The site on this target, a DUF4082 domain-containing protein from Sphingomonas montanisoli, posed a problem of mixed chemistry. It was built mostly from β-strands, with aromatic and aliphatic side chains lying among carboxylates and amides. A binder had to cover the greasy parts without stranding the polar groups beside them.

The target sequence was: MQIDETYANFALLAKVTVTTDLVGVQIGAYLNVTGDTPIIAIRSETHFVAHQFTTRSGSSWSFFVQAFNADGTLASGADITCYVYDKPWALVGPFGYGLAVWDAAGALTFHSSRRYLRVEALLTGADYRTSLPAATYPAGRTYAVIPAKLIGTIDVDSVASGSIGEYINSFFMQILGFKFGATTLSGADCLAVEDVQTSTTPNIPEHYDYVDYAYLVVDVTHQ

The starting design, a 65-residue minibinder, was: SERVEEIARELKEELEAEYGEVVERIFPIRMNGHTLYFMIYIYDDLDFIYLYDDDGNELMEREVR

Backbone model:
């Protein structure tokens, strides 16, 4: 861990387990936090999990996380463990004896009583579909994933239904999901959005590849 | 919906003011008995993705290269 005024050390703001369900119109779970620049690491031992998006209003942040079955379909009732990290000055109250570091503006950048983000690996590549997560880690440690970007595809299509003037229109969004075993990380291509409808107006076929990937594996042992 | 059409116009105007001409693609989809709108705005290799419900609530926002 680097502890100098040039780089703020992200510290654990919250550890929360959320359970997926139908929330408004989507299956997933919202995690709402107040913070400066929060980032989220996610973990599940039972499901593939993904962080689809984040919205912000002032200091209020909303993370939406989803879980997926082994066949890549959305799962309701699934637990997702979330680790939220933020800049040290965003965290409520310390305090006791310890080493503290401030930047030139007087903002706290480190305190030895905090639990800090511990990056194990950064994984990048050109196409997640050819390099799904597949890693083994030492026993006795616990890990989570921070997806650094949206990793997935959007596929829009249309085919004739067999009836005159009728089409079967489809919209699929797939995203990279992450699942932990006892000592493993595995990934899957998960179906975050599936819409198949008949229509008298065909979709114009379109395809969007966001398949280059970047994610962090972080050590969350004892957090 | 009229609310979503207004939002789409506002988003395109904001993006075009910052970047320049963008391509707009809007996909109405059905999820759990509701209509949602995936909106993709394309400037060069930079895509801006939004998801709105029919009442005009923002559900998703992502920027992707």
């Amino acid at each position: 861990m680097q502890i100098d005024e040039t780089y703020a050390n992200f510290a654990l703001l919250a550890k929360v387990t959320v359970t997926t369900d139908l929330v408004g119109v989507q299956i997933g779970a919202y995690l709402n936090v107040t913070g400066d620049t929060p980032i989220i690491a996610i973990r599940s031992e039972t499901h593939f999990v993904a962080h689809q998006f984040t919205t912000r209003s002032g200091s209020s942040w909303s993370f939406f996380v989803q879980a997926f079955n082994a066949d890549g379909t959305l799962a309701s009732g699934a637990d997702i463990t979330c680790y939220v990290y933020d800049k040290p000055w965003a965290l409520v109250g310390p305090f006791g004896y310890g080493l503290a570091v401030w930047d030139a503006a007087g903002a706290l950048t480190f305190h030895s009583s905090r639990r800090y983000l511990r990056v194990e690996a950064l994984l990048t590549g050109a196409d997640y579909r050819t390099s799904l997560p597949a890693a083994t880690y030492p026993a006795g440690r616990t890990y989570a994933v921070i997806p650094a970007k949206l990793i997935g595809t959007i596929d829009v299509d249309s085919v004739a239904s067999g009836s005159i003037g009728e089409y079967i229109n489809s919209f699929f969004m797939q995203i990279l999901g992450f699942k932990f075993g006892a000592t493993t990380l595995s990934g899957a291509d998960c179906l975050a959005v599936e819409d198949v409808q008949t229509s008298t107006t065909p979709n114009i076929p379109e395809h969007y590849d966001y398949v280059d990937y970047a994610y962090l594996v972080v050590d969350v042992t004892h957090q | 919906s009229e609310r979503v059409e207004e939002i789409a116009r506002e988003l395109k105007e904001e993006l075009e003011a910052e970047y320049g001409e963008v391509v707009e693609r809007i996909f109405p989809i059905r999820m759990n008995g509701h209509t949602l709108y995936f909106m993709i705005y394309i400037y060069d290799d930079l895509d801006f993705i939004y998801l709105y419900d029919d009442d005009g609530n923002e559900l998703m926002e992502r920027e992707v290269r």

All structures and binding effects described here came from computational prediction, not from laboratory measurement.

The binder presented four strands. The first ran from the target's Glu206 past Phe171 to Asp195, and the second lay against the target's Val25, Phe171, Met173 and Tyr208. The third reached the target's Tyr210, and the fourth its Gln52, Phe53 and Leu150. Each mutant was made from, and compared with, the best design so far, the current lead.

## Mutant 1: position 36

For binding to the target, leucine 36 to valine was predicted to be strongly beneficial. Both side chains, on the second strand, rested against the target's Val25. Nearby, the binder's Asn32 gained contact with that same valine, and its Phe38 shifted from the target's Val193 to Ile154. A shorter, β-branched residue suits a strand and may have let the surfaces settle together. This mutant became the current lead.

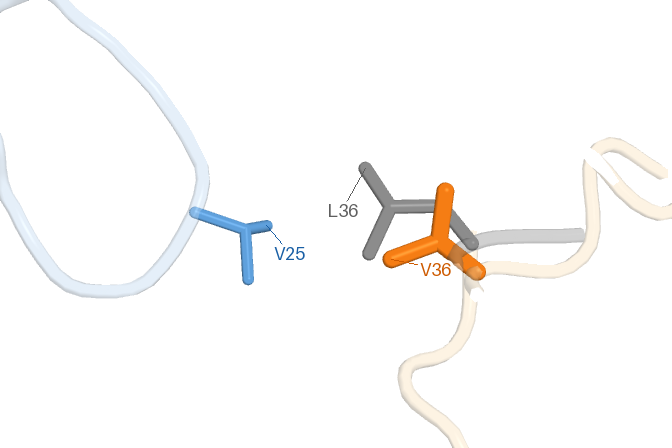
Leucine 36 to valine beside the target's Val25, with the old side chain gray, the new one orange and target residues blue. In every panel, a dashed line is a polar contact in that particular model; a bond that most other predictions lack is treated as absent in the text.

## Mutant 2: position 61

The mutant with glutamate 61 to glutamine was predicted to enhance affinity. On the fourth strand, the glutamate had only grazed the target's Phe53, Thr54 and Thr55, and the glutamine grazed the first two. Removing a charge at the rim may have eased desolvation, but the contacts offered no clear explanation. The replacement was carried forward.

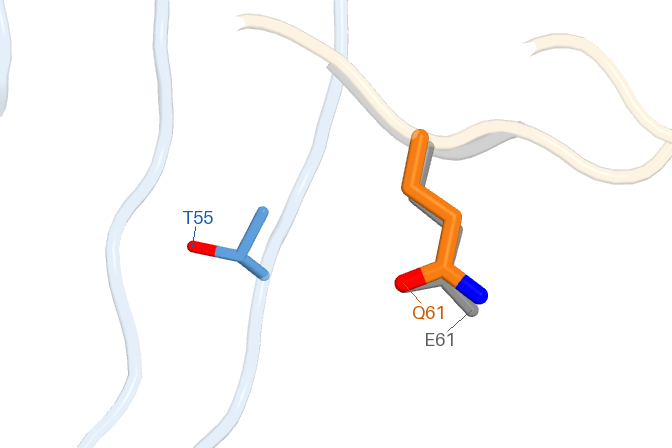
Glutamate 61 to glutamine, shown with the target's Thr55.

## Mutant 3: position 38

The calculations indicated that phenylalanine 38 to tryptophan strongly disfavored complex formation. The phenylalanine, on the second strand, sat against the target's Ile154, Phe171 and Met173. Tryptophan kept all three and added Val193, while the binder's Arg62 lost its packing against the target's Gln52. The larger ring probably fitted this hydrophobic patch poorly despite touching more of it. Phenylalanine stayed.

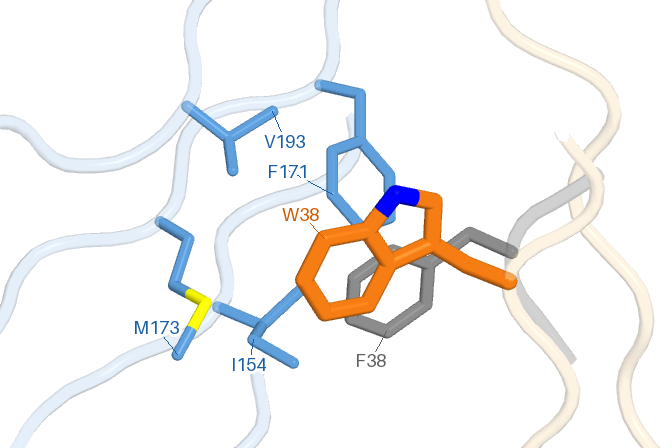
Phenylalanine 38 to tryptophan among the target's Ile154, Phe171, Met173 and Val193.

## Mutant 4: position 51

The predicted result for leucine 51 to lysine was essentially no change in binding. The third-strand leucine had scarcely reached the target's Gln26, whereas lysine hydrogen-bonded to both Gln26 and Gln52. However, the binder's Met60 and Arg62 stopped packing against that Gln52. The new bonds may only have repaid this loss and the cost of desolvating an amine. The lysine was not kept.

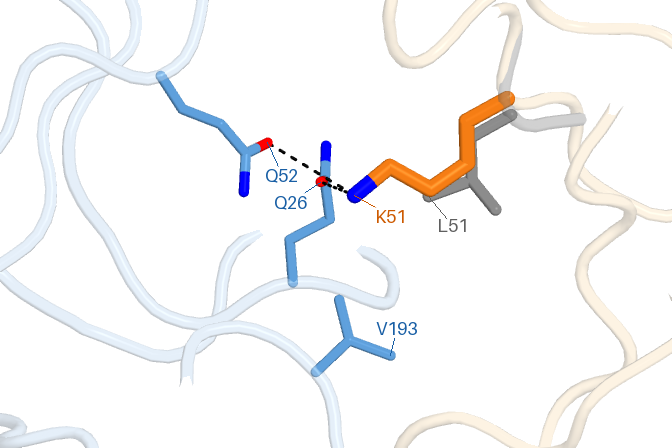
Leucine 51 to lysine, with the target's Gln26, Gln52 and Val193.

## Mutant 5: positions 27 and 40

Together, phenylalanine 27 to asparagine and isoleucine 40 to arginine were predicted to be highly detrimental to binding. The first-strand phenylalanine had covered the target's Val156, Phe171, Glu206 and Tyr208. Asparagine kept only Val156, adding contact with the target's Ile204 and a hydrogen bond to its backbone. On the second strand, arginine preserved the isoleucine's contact with the target's Tyr208 and formed a salt bridge to Glu206.

The new polar bonds seemingly could not make up for lost hydrophobic packing, although neither replacement was tested alone. Both were dropped.

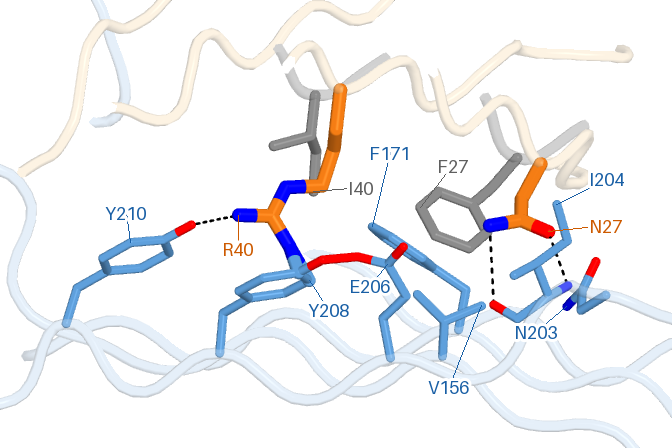
Phenylalanine 27 to asparagine and isoleucine 40 to arginine, with target residues including Val156, Phe171, Ile204, Glu206 and Tyr208.

## Mutant 6: position 31

The mutant with methionine 31 to lysine was modelled as having much lower affinity. At this first-strand position, methionine had only brushed the target's Val25, Gln26 and Val193. Lysine pressed against Val25 and hydrogen-bonded to the backbone of the target's Glu194, but the binder's Asn32 and His34 lost, respectively, a hydrogen bond and a packing contact to that valine. Accommodating the charge appeared to disturb the neighboring loop. Methionine was retained.

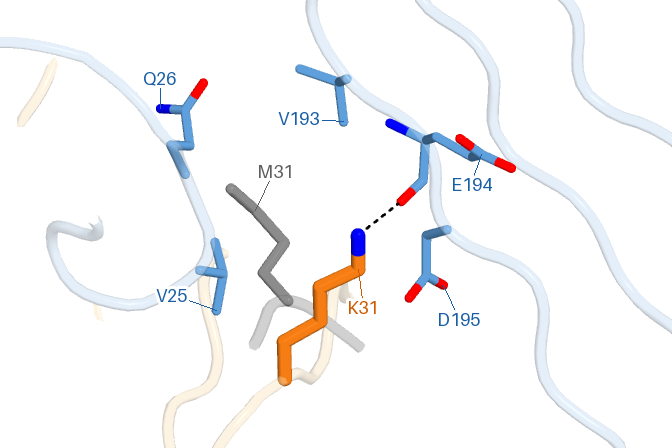
Methionine 31 to lysine near the target's Val25, Gln26, Val193, Glu194 and Asp195.

## Mutant 7: position 38

In the calculations, phenylalanine 38 to aspartate weighed heavily against complex formation. The binder adopted a different pose, in which aspartate paired with the target's Lys87 and the ring's contacts with Ile154, Phe171 and Met173 were gone. A carboxylate is costly to bury against such residues, so the new salt bridge probably reflected displacement from the original fit. The current lead stood.

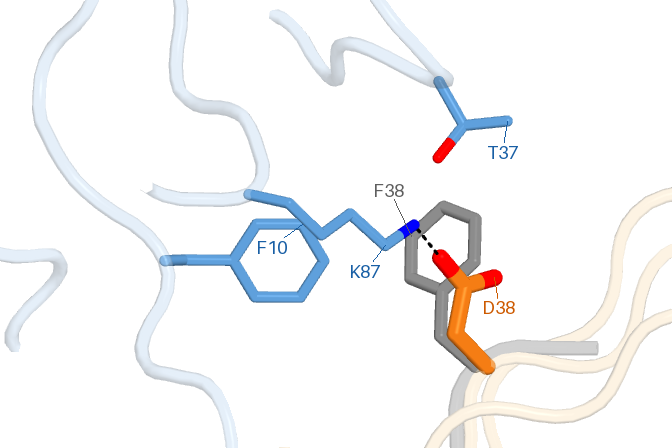
Phenylalanine 38 to aspartate, with the old binder laid onto the new pose near the target's Phe10, Thr37 and Lys87.

## Mutant 8: position 31

For methionine 31 to leucine, the computed verdict on binding was little or no change. Like methionine, leucine made only glancing contacts, here with the target's Val25, Val193 and Glu194. Set beside the lysine result, this suggested a position that contributed little directly but was best left uncharged. The replacement was not adopted.

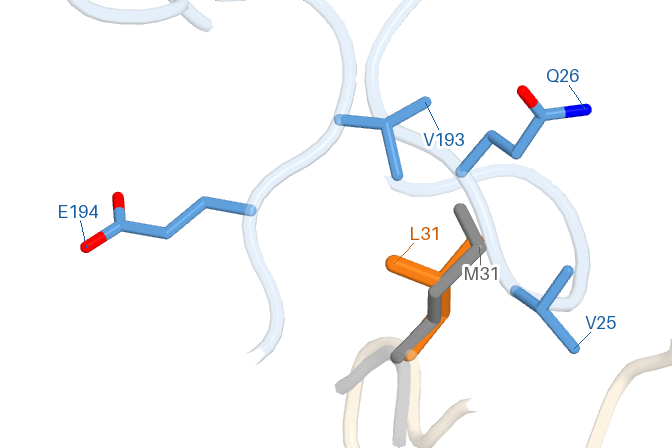
Methionine 31 to leucine, with the target's Val25, Gln26, Val193 and Glu194.

## Mutant 9: position 60

Methionine 60 to glutamate was predicted to be detrimental to binding. Both side chains lay against the target's Gln52 and Phe53 from the fourth strand. The likely difference was chemical: a thioether sits comfortably on an aromatic ring, whereas the carboxylate would have shed water without gaining a charged partner. Methionine stayed.

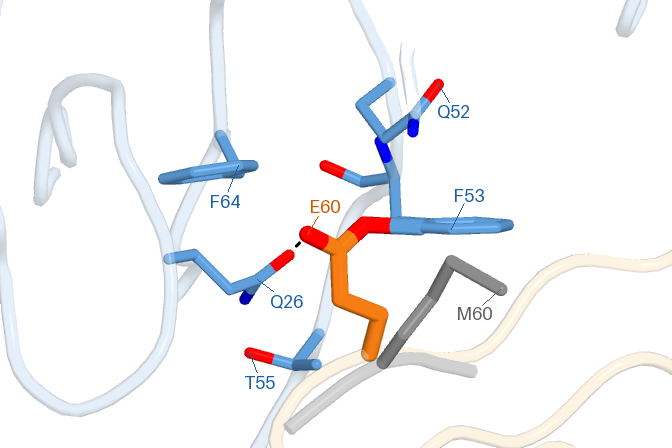
Methionine 60 to glutamate, with target residues including Gln52 and Phe53.

## Mutant 10: position 62

The mutant with arginine 62 to methionine was predicted to preserve affinity. The fourth-strand arginine had hydrogen-bonded to the backbone of the target's His51 and Gln52 while packing against Gln52, Phe53 and Leu150. Methionine gave up the bonds but kept the packing, which suggested that the positive charge was dispensable. The current lead was unchanged.

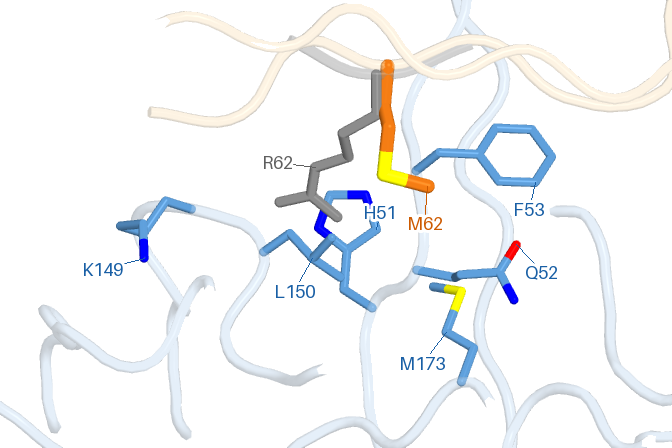
Arginine 62 to methionine, with target residues including His51, Gln52, Phe53 and Leu150.

## Mutant 11: position 29

The calculations indicated that isoleucine 29 to valine disfavored complex formation. Valine still touched the target's Phe171 and Asp195 from the first strand, but with one carbon fewer. Elsewhere, the binder's Phe38 moved from the target's Ile154 to Val193, and its Arg25 no longer packed against the target's Glu206. The longer isoleucine probably filled the space better, and it was retained.

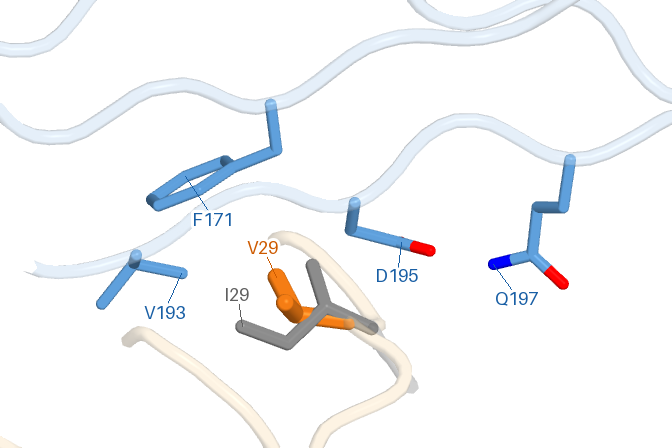
Isoleucine 29 to valine beside the target's Phe171, Val193, Asp195 and Gln197.

## Mutant 12: position 47

The prediction for aspartate 47 to glutamate was a large loss of binding. On the third strand, either acid packed against the target's Tyr210 and hydrogen-bonded to it, so the contacts did not explain the drop. The extra methylene may have placed the charge awkwardly. The glutamate was discarded.

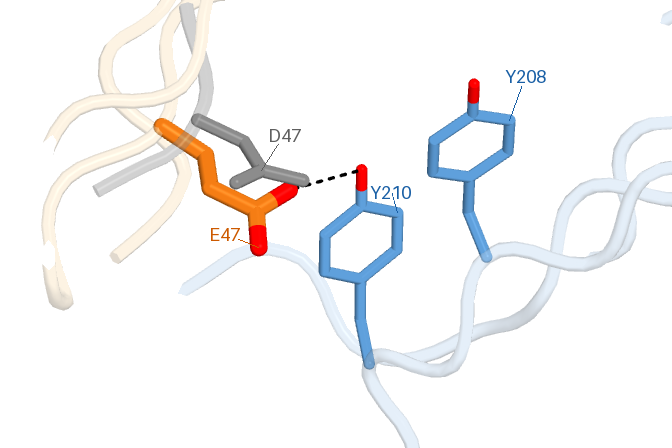
Aspartate 47 to glutamate, with the target's Tyr208 and Tyr210.

## Mutant 13: positions 47 and 62

In combination, aspartate 47 to histidine and arginine 62 to histidine were predicted to benefit binding. The binder's His47 kept the aspartate's hydrogen bond and packing with the target's Tyr210, and also reached Tyr208. Its His62 lost the arginine's bond to the target's His51, but bonded to both the backbone and side chain of Gln52 while staying against Phe53 and Leu150. The binder's Met60 also gained contact with the target's Met173.

A compact ring that both packs and hydrogen-bonds plausibly suited these partly aromatic surroundings, though this mutant alone could not apportion the credit. It became the current lead.

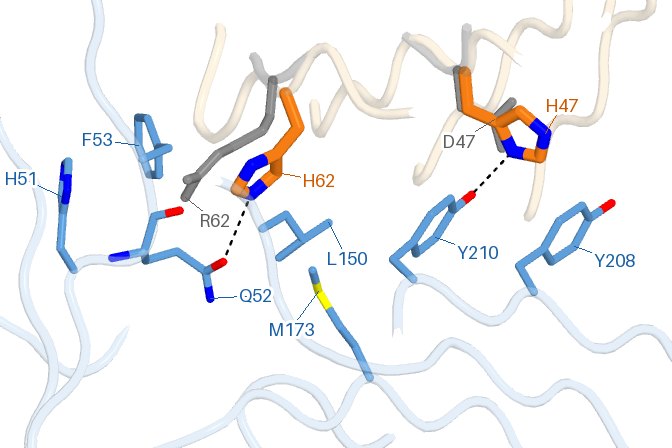
Aspartate 47 to histidine and arginine 62 to histidine, with target residues including Gln52, Phe53, Leu150, Tyr208 and Tyr210.

## Mutant 14: position 25

The mutant with arginine 25 to tyrosine had sharply lower predicted affinity. The first-strand arginine had lain along the target's Glu206 and formed a salt bridge with it. Tyrosine kept the packing but could not pair the charge, which pointed to the salt bridge as the valuable part. Arginine stayed.

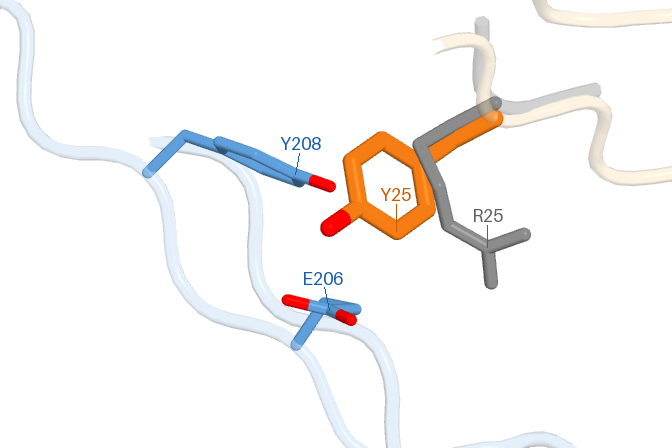
Arginine 25 to tyrosine, with the target's Glu206 and Tyr208.

## Mutant 15: position 25

According to the calculations, arginine 25 to glutamate strongly disfavored complex formation. The salt bridge gave way to a like charge close to the target's Glu206, and the binder's Arg30 lost contact with the target's Gln197. Repulsion probably contributed, but the tyrosine result suggested that losing the cation was already costly. The current lead was kept.

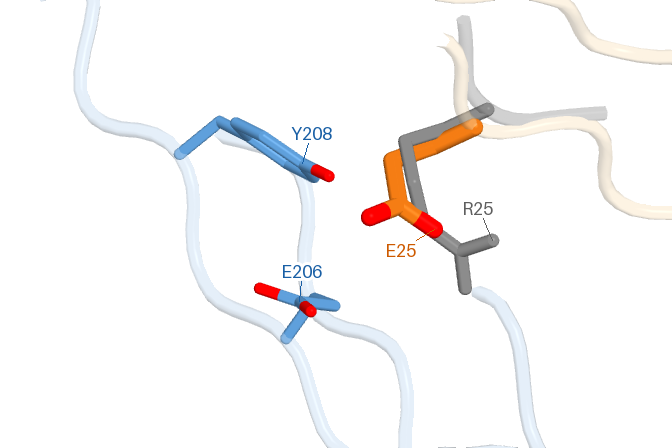
Arginine 25 to glutamate, with the target's Glu206 and Tyr208.

## Mutant 16: position 36

For valine 36 to phenylalanine, the computed outcome was a large loss of binding. The ring still met the target's Val25, but the binder's Asn32 came away from the target's Leu22, and its Phe38 exchanged the target's Ile154 for Val193. A backbone hydrogen bond from the binder's Leu59 to the target's Gln26 also disappeared. As with the original leucine, extra bulk seemed to hinder a close fit. Valine was retained.

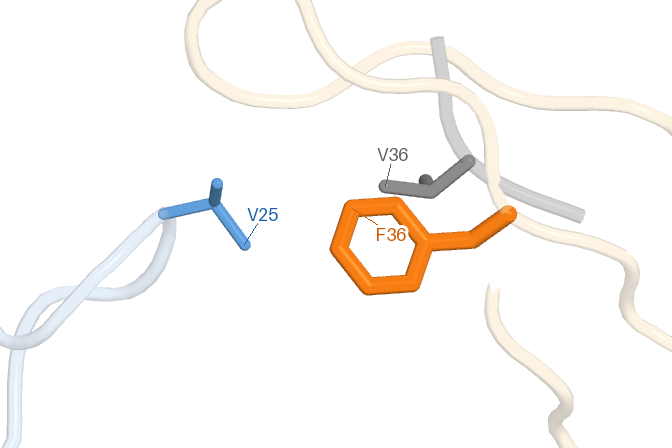
Valine 36 to phenylalanine against the target's Val25.

## Mutant 17: position 47

Histidine 47 to aspartate, a reversion, was predicted to be roughly neutral for binding. Aspartate gave up contact with the target's Tyr208 but kept the packing and hydrogen bond to Tyr210. Because the binder's His62 remained in place, the earlier gain from the two histidines most likely came from position 62. The current lead kept His47.

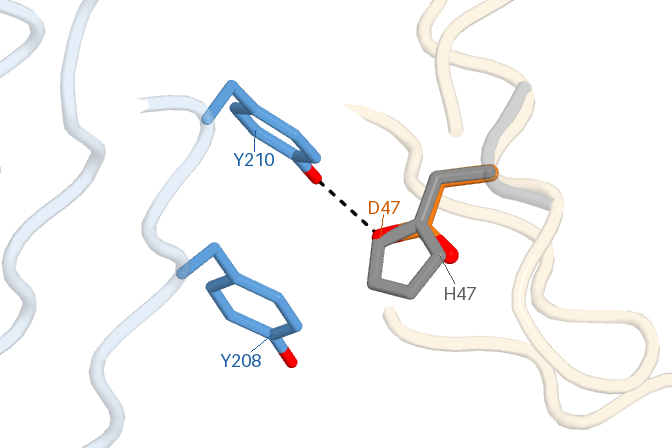
Histidine 47 to aspartate, with the target's Tyr208 and Tyr210.

## What the target wanted

The best design was mutant 13, which carried leucine 36 to valine, aspartate 47 to histidine, glutamate 61 to glutamine and arginine 62 to histidine. It was predicted to bind far better than the starting design, and its interface was modelled with confidence.

Its sequence was: SERVEEIARELKEELEAEYGEVVERIFPIRMNGHTVYFMIYIYDDLHFIYLYDDDGNELMQHEVR

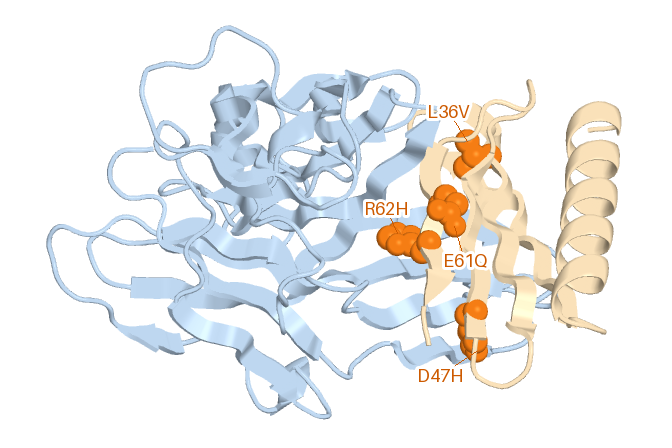
The final complex, with the target pale blue, the binder pale orange and side chains that differ from the start as orange spheres.

The predictions favored hydrophobic side chains of closely matched size. On the binder, that meant phenylalanine at 38 against the target's Ile154, Phe171 and Met173, isoleucine at 29 against Phe171, and a small valine at 36 against Val25. The binder's Phe27 and Ile40 extended this surface, although they were tested only as a pair.

Around that core, the predictions favored the binder's Arg25 opposite the target's Glu206, its Met60 against the target's Phe53, and its His62 bonding to the target's Gln52. Glutamine was preferred to glutamate at binder position 61. At 47, either histidine or aspartate served the target's Tyr210, but glutamate did not.

The things to avoid were extra bulk at binder positions 36 and 38, a shorter side chain at 29, lysine at 31, an acid at 38 or 60, and loss of the positive charge at 25. New hydrogen bonds or salt bridges brought no predicted gain when they came at the cost of the existing fit.